Nanobody variants against ribosomal protein uS5

An isoleucine on a strand of uS5, a small ribosomal subunit protein from Campylobacter jejuni subsp. jejuni serotype O:6, offers a binder both a hydrophobic side chain and a backbone to pair with. Around it lie other nonpolar residues and several charged ones.

Target sequence: MEKYNREEFEEVIVDIGRVTKVVKGGRRFRFTALVIVGNRKGLVGVGYGKAKEVPDAIRKAVDDAFKNIVEVKTKGSTIAHDVEVKYNASRILLKPASEGTGVIAGGSTRPIVELAGIKDILTKSLGSNNSANVVRATIKALTMLKG

Starting nanobody (VHH): EVQLVESGGGVVQPGGSLRLSCAASGFTEPDAHEYWYRQAAGIERELIASINPFGKTDYVDSVKGRFTISRDNSENTMYLQMNSLRAEDTGLYYCARLDFRVVRGMIYPIKDAFYWGQGTLVTVSS

Co-folded model of the target and the binder:
Amino acid sequence: MEKYNREEFEEVIVDIGRVTKVVKGGRRFRFTALVIVGNRKGLVGVGYGKAKEVPDAIRKAVDDAFKNIVEVKTKGSTIAHDVEVKYNASRILLKPASEGTGVIAGGSTRPIVELAGIKDILTKSLGSNNSANVVRATIKALTMLKG
Amino acid sequence: EVQLVESGGGVVQPGGSLRLSCAASGFTEPDAHEYWYRQAAGIERELIASINPFGKTDYVDSVKGRFTISRDNSENTMYLQMNSLRAEDTGLYYCARLDFRVVRGMIYPIKDAFYWGQGTLVTVSS
């Protein structure tokens, strides 16, 4: 039973990569996918998938993202207050912005705030720019918003 | 309809070189992640190299330093330059393509947009 109607969500790929899996008898690799899902109305999620083929990795990442949907509290077109969050070596700062500013964000942060439905925001990546960590730090920061 | 047509396969001696081509047509989206796979008799098809829409390449260890993937966007053709060929490189070589929609720097997946070519045979033998 699906909790969300997936037709209401956009799905964006942040990264497609490859990892080596050590198995009995040698090494194998799998494709990886990092995906954001969001409805542009306050619901956004991040997912990660691994598979032998890229389309399967993407599908698994999407399925994972829908298990991790969070609600983002906004204030009009922006957020209510500054938030700074650390996740591993990545640090993300989110700041409110006036109407018309737009989304000021790097490549890994932008899809998250946009798919959450935020139209005006200032963001800064402080520290490591590893895509997975930046994405998770951004999600964590969004969950700390009080509206 | 998206079509991928490989060419350039043949018989070559160990230590030799071949250049494979994969001509793509019928796509509506210009941005793609493209791949070379190979299949030896009796085993599963395996990835050997890939090139993303921005030109970033990746290789499995067994071909790294010997094979070079490249793309000519004006010809819609991807290439695989194979040097220092070994008997274990013998197999059927396939190209594959995954289409994306890129809008304002965001990458959107397209449903059922992974395509295979028919394969071209490479035989490395004395």

All structures here are predictions, and every change in binding is computed from them rather than measured. Numbering is sequential along each chain and follows no antibody scheme.

In the starting design, CDR3 lies against that isoleucine, target I13, and its neighbours E10 to V12. Framework residues cover target F29 and F31, and binder D58 forms a salt bridge with target R18. Each round edits the incumbent, the best binder so far, and is compared with it.

Round 1 tries Y35F+I107Y, which is predicted to be neutral. In CDR1, F35 meets target F31 and V54 as the tyrosine did. In CDR3, Y107 keeps the backbone hydrogen bond with target I13 but loses the packing against it. Contacts elsewhere come and go, and the starting design stays.

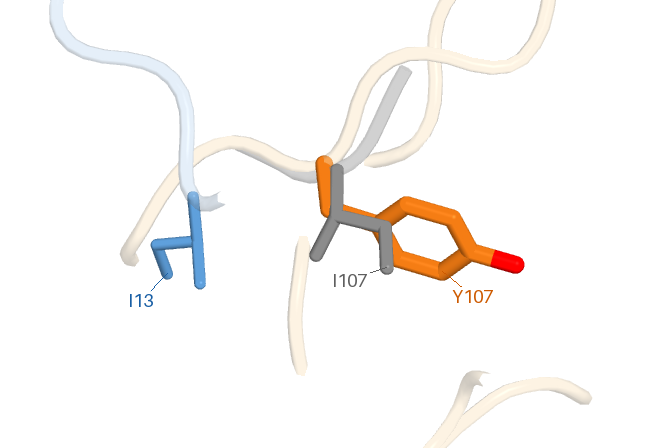
I107Y beside target I13, with the old side chain gray, the new one orange and the target blue. In every panel, a dashed line is a polar contact in that particular model; some don't hold up in repeat predictions, and the text doesn't count them.

In round 2, D58Y+I107F ranks far lower. F107 preserves the isoleucine's contacts with target I13. In CDR2, Y58 rests against target R18 and F29 but cannot form the salt bridge. The missing charge is the likelier cause, though the edits are not separated here.

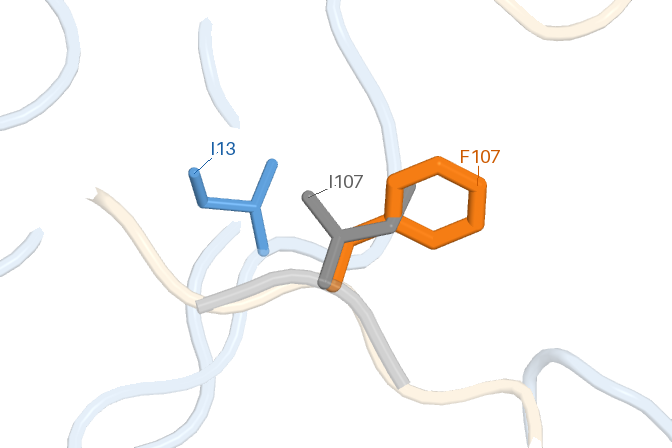
I107F next to target I13.

Round 3, E34K+K111P, ranks about level with the incumbent and is not kept. Neither position, in CDR1 and CDR3 respectively, has a lasting target contact before or after, which may be why a charge reversal and a proline are tolerated.

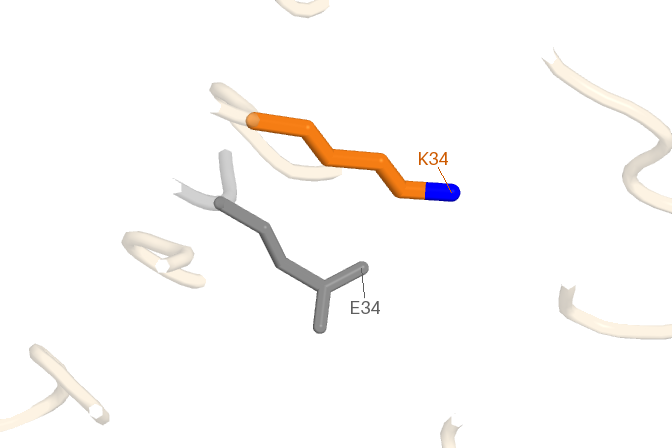
E34K, with no target residue near enough to draw.

Round 4 brings M106V+P109F, and the predicted effect is strongly negative. In the incumbent's CDR3, M106 lies against target V12 and P111, and P109 against target E11 and I13. The variant cannot be placed reliably on the target, so its contacts cannot show which edit is responsible.

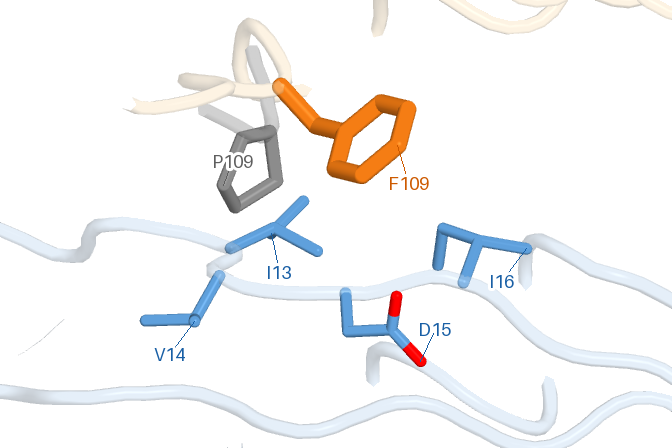
P109F with target I13, V14, D15 and I16, the old binder overlaid on the new pose.

P109L, in round 5, is predicted to bind slightly better. Leucine keeps the contacts with target E11 and I13, reaches target V35 and I58, and adds a backbone hydrogen bond with E11. Unlike proline, it has a backbone NH to donate, so both pairing and reach plausibly help. This variant becomes the incumbent.

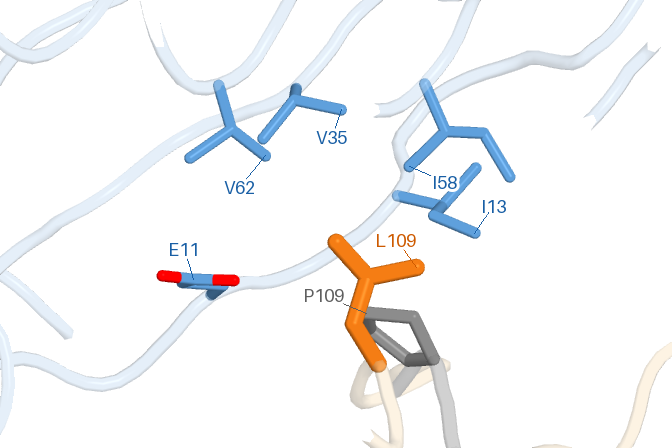
P109L among target E11, I13, V35, I58 and V62.

Round 6 tests V103I, with no appreciable predicted effect. Neither side chain at this CDR3 position engages the target steadily, so the extra carbon seems to have nothing to fill. V103 stays.

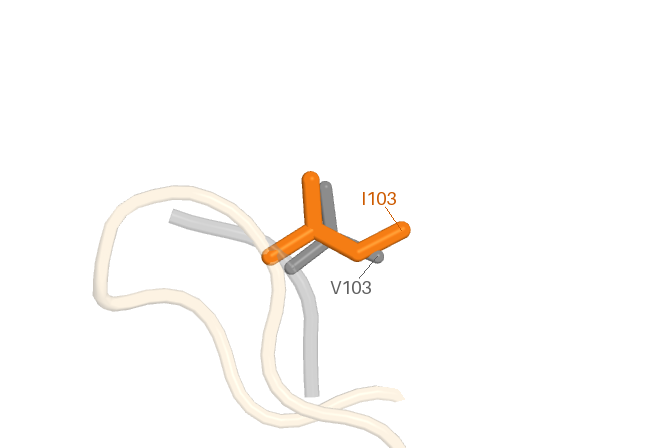
V103I, with no target residue within drawing range.

Y108F in round 7 is predicted to be neutral and is not adopted. The CDR3 ring still covers target E10 and V12, while the hydrogen bond to target R40 disappears with the hydroxyl. That bond appears to contribute little.

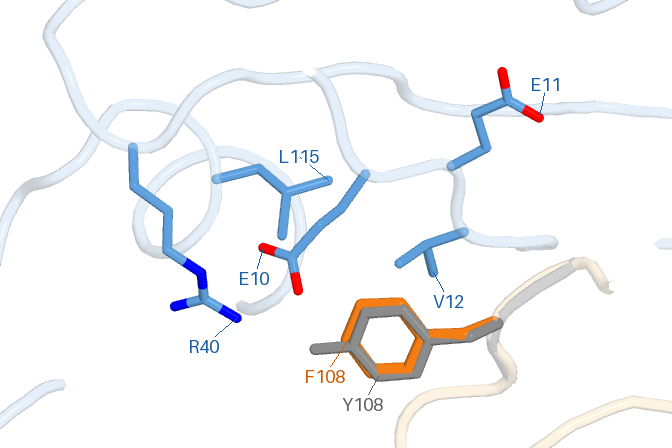
Y108F with target E10, E11, V12, R40 and L115.

Round 8 combines L109Y+F114A, which is predicted to bind far worse. Binder L109 had nestled among target E11, I13, V35 and I58, and F114, also in CDR3, against target P55. Tyrosine may be too bulky and alanine too small, but no dependable arrangement emerges to confirm either idea.

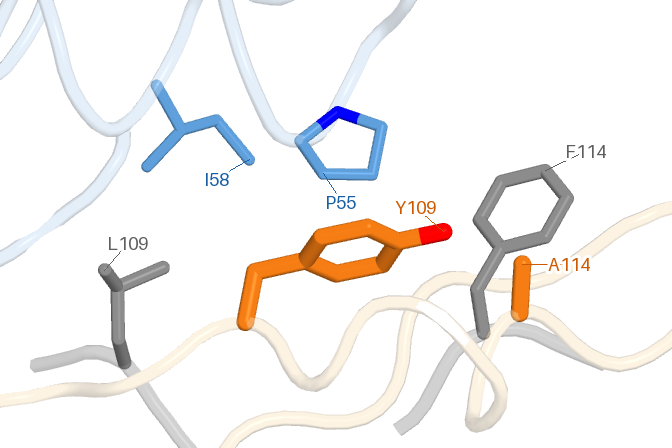
L109Y+F114A with target P55 and I58, the old binder overlaid on the new pose.

With M106L+Y108R, round 9 ranks far lower. The incumbent's M106 touches the target helix at R110, P111 and E114, while its Y108 hydrogen bonds to target R40. A new arginine could be repelled by R40, but the modelled complex is uncertain and neither edit is isolated.

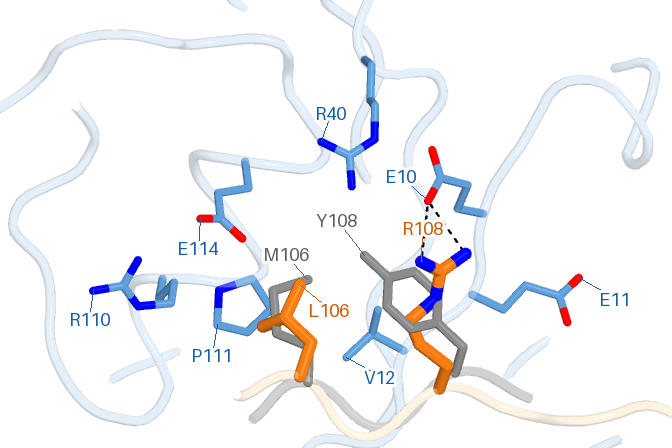
M106L+Y108R with target E10, E11, V12, R40, R110, P111 and E114.

Round 10 makes the edit Y59E, which is predicted to be deleterious. In the incumbent this CDR2 tyrosine only grazes target R18, and glutamate makes no lasting contact. So small a change in contacts does not explain the drop.

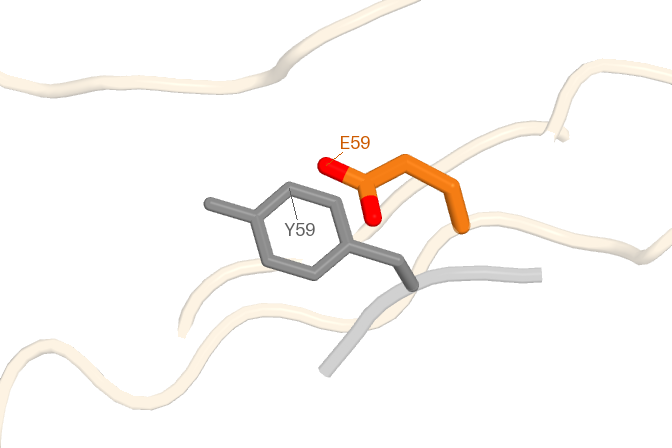
Y59E, with no target residue close enough to show.

For F114I in round 11, the predicted effect is strongly negative. Phenylalanine had rested on target P55, whereas the isoleucine variant has no trustworthy placement. Aromatic rings stack well on proline, and a branched aliphatic side chain may be a poor substitute for that flat face.

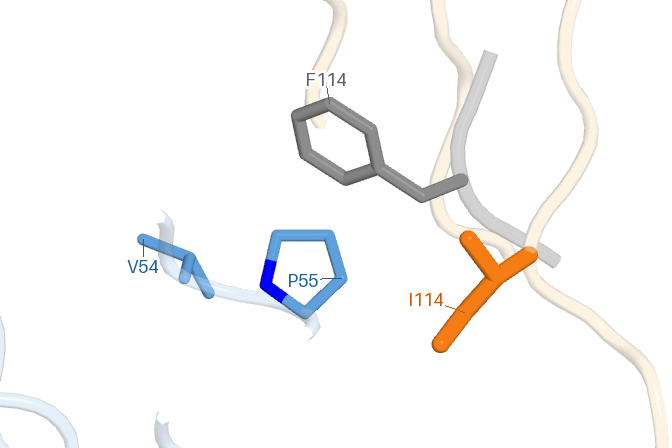
F114I beside target V54 and P55.

Round 12, Y108I, ranks lower. Isoleucine only brushes target E10, E11 and V12, and the hydrogen bond to target R40 is gone. Since phenylalanine gave up the same bond at no evident cost, losing the ring's packing is the more plausible explanation.

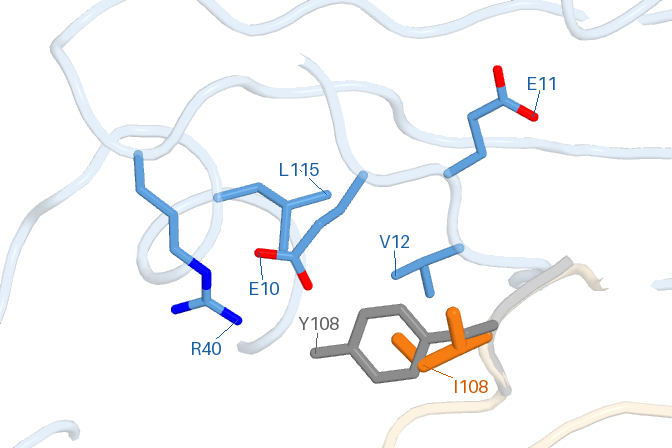
Y108I with target E10, E11, V12, R40 and L115.

In round 13, R104W leaves the ranking essentially unchanged and is not kept. Arginine and tryptophan alike make only glancing contact with target R110, suggesting that this CDR3 position is peripheral.

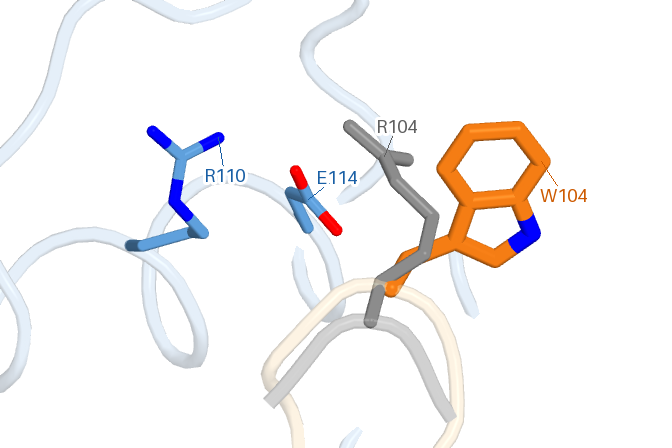
R104W near target R110 and E114.

Round 14 tries I107Y alone, and it is predicted to be beneficial. Tyrosine retains both the backbone bond and the packing with target I13, and binder L98 gains contact with target I16. The contacts at 107 do not themselves explain the gain. Round 1 included Y35F and still had P109, and either could account for its different result. Y107 joins L109 in the incumbent.

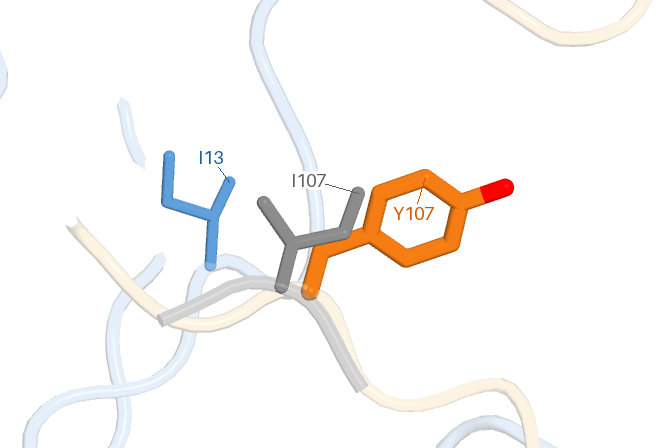
I107Y against target I13.

L109P in round 15 is predicted to bind far worse. Restoring proline removes the backbone bond to target E11 and the contact with target I58, though packing on E11 and I13 remains. The direction agrees with round 5, but the effect is much larger, perhaps because the loop now carries Y107.

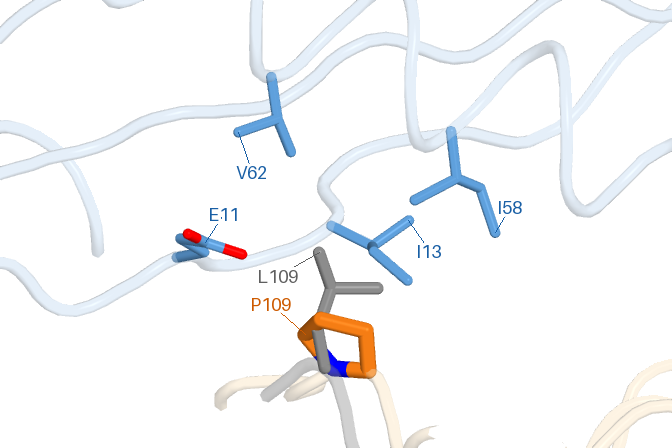
L109P among target E11, I13, I58 and V62.

Round 16 introduces D58Q, which is predicted to be strongly deleterious. The salt bridge with target R18 gives way to a marginal contact from the uncharged glutamine. This single edit supports the reading of round 2: a negative charge facing R18 seems to matter, and polarity alone does not replace it.

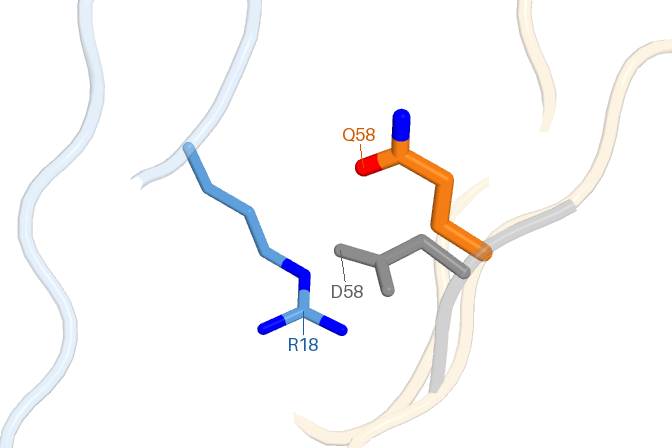
D58Q facing target R18.

In round 17, F100V+Y107V ranks higher and becomes the incumbent. Binder F100, which lay against target I13 and I16 at the start, has no stable contact by this stage, and V100 just reaches I13. V107 gives up packing on I13 but holds the backbone bond. Smaller side chains might let CDR3 settle more easily, but the contacts show no clear cause, and neither edit can be credited alone.

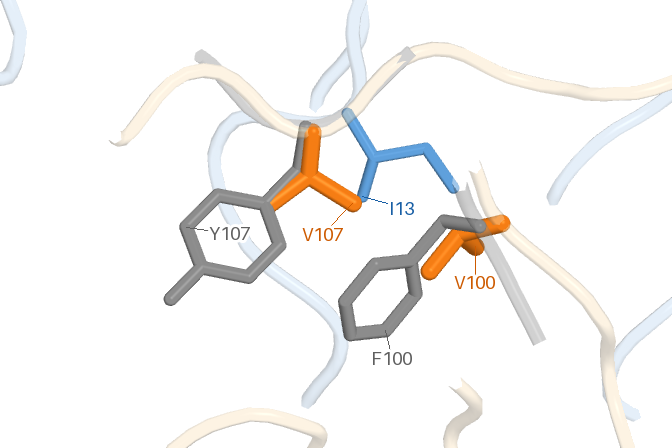
F100V+Y107V around target I13.

Round 18 tests L98V, and the predicted effect is strongly negative. This CDR3 leucine sits against target I58, whereas the shorter valine only skims target V54, P55 and I58. Binder F114 also loses target V54. New framework salt bridges to target R28 and E53 apparently cannot make up for the lost hydrophobic reach.

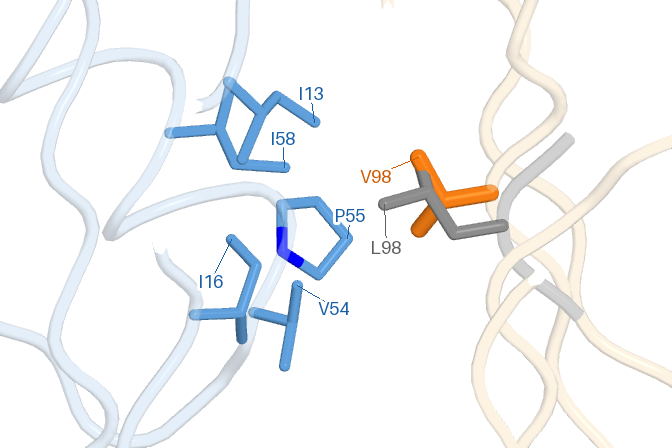
L98V with target I13, I16, V54, P55 and I58.

The best design overall is the round 17 variant, which differs from the start by F100V+I107V+P109L and is predicted to bind far better.

Final sequence: EVQLVESGGGVVQPGGSLRLSCAASGFTEPDAHEYWYRQAAGIERELIASINPFGKTDYVDSVKGRFTISRDNSENTMYLQMNSLRAEDTGLYYCARLDVRVVRGMVYLIKDAFYWGQGTLVTVSS

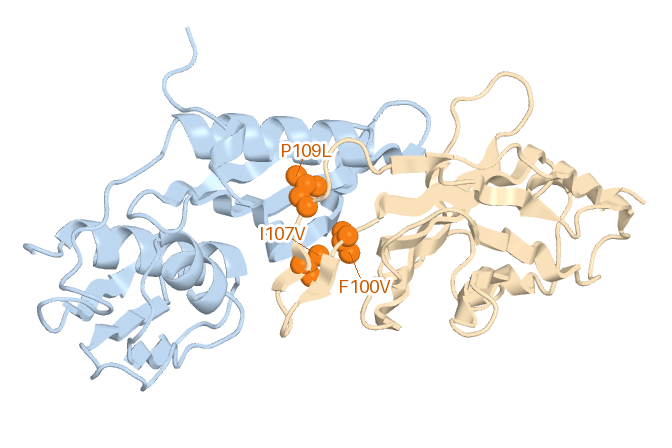
The final complex, with the target pale blue, the binder pale orange and side chains that differ from the start as orange spheres.

The predictions favor a CDR3 that pairs with the target's strand, through backbone bonds from binder 107 to target I13 and from binder 109 to target E11. Leucine suits 109, where it also reaches target I58, while 107 accommodates isoleucine, tyrosine or valine depending on its neighbours. They also favor an aromatic ring at binder 108 over target E10 and V12, phenylalanine at binder 114 on target P55, leucine at binder 98 against target I58, and aspartate at binder 58 opposite target R18.

The binder changes to avoid, by these predictions, are proline at 109, loss of the charge at 58, loss of the ring at 108 or 114, a shorter side chain at 98 and glutamate at 59. Aromatics at 109 and replacements for M106 also rank poorly, though they appear only in paired edits. The edits tried at binder 34, 103, 104 and 111, which have little or no target contact, make little predicted difference.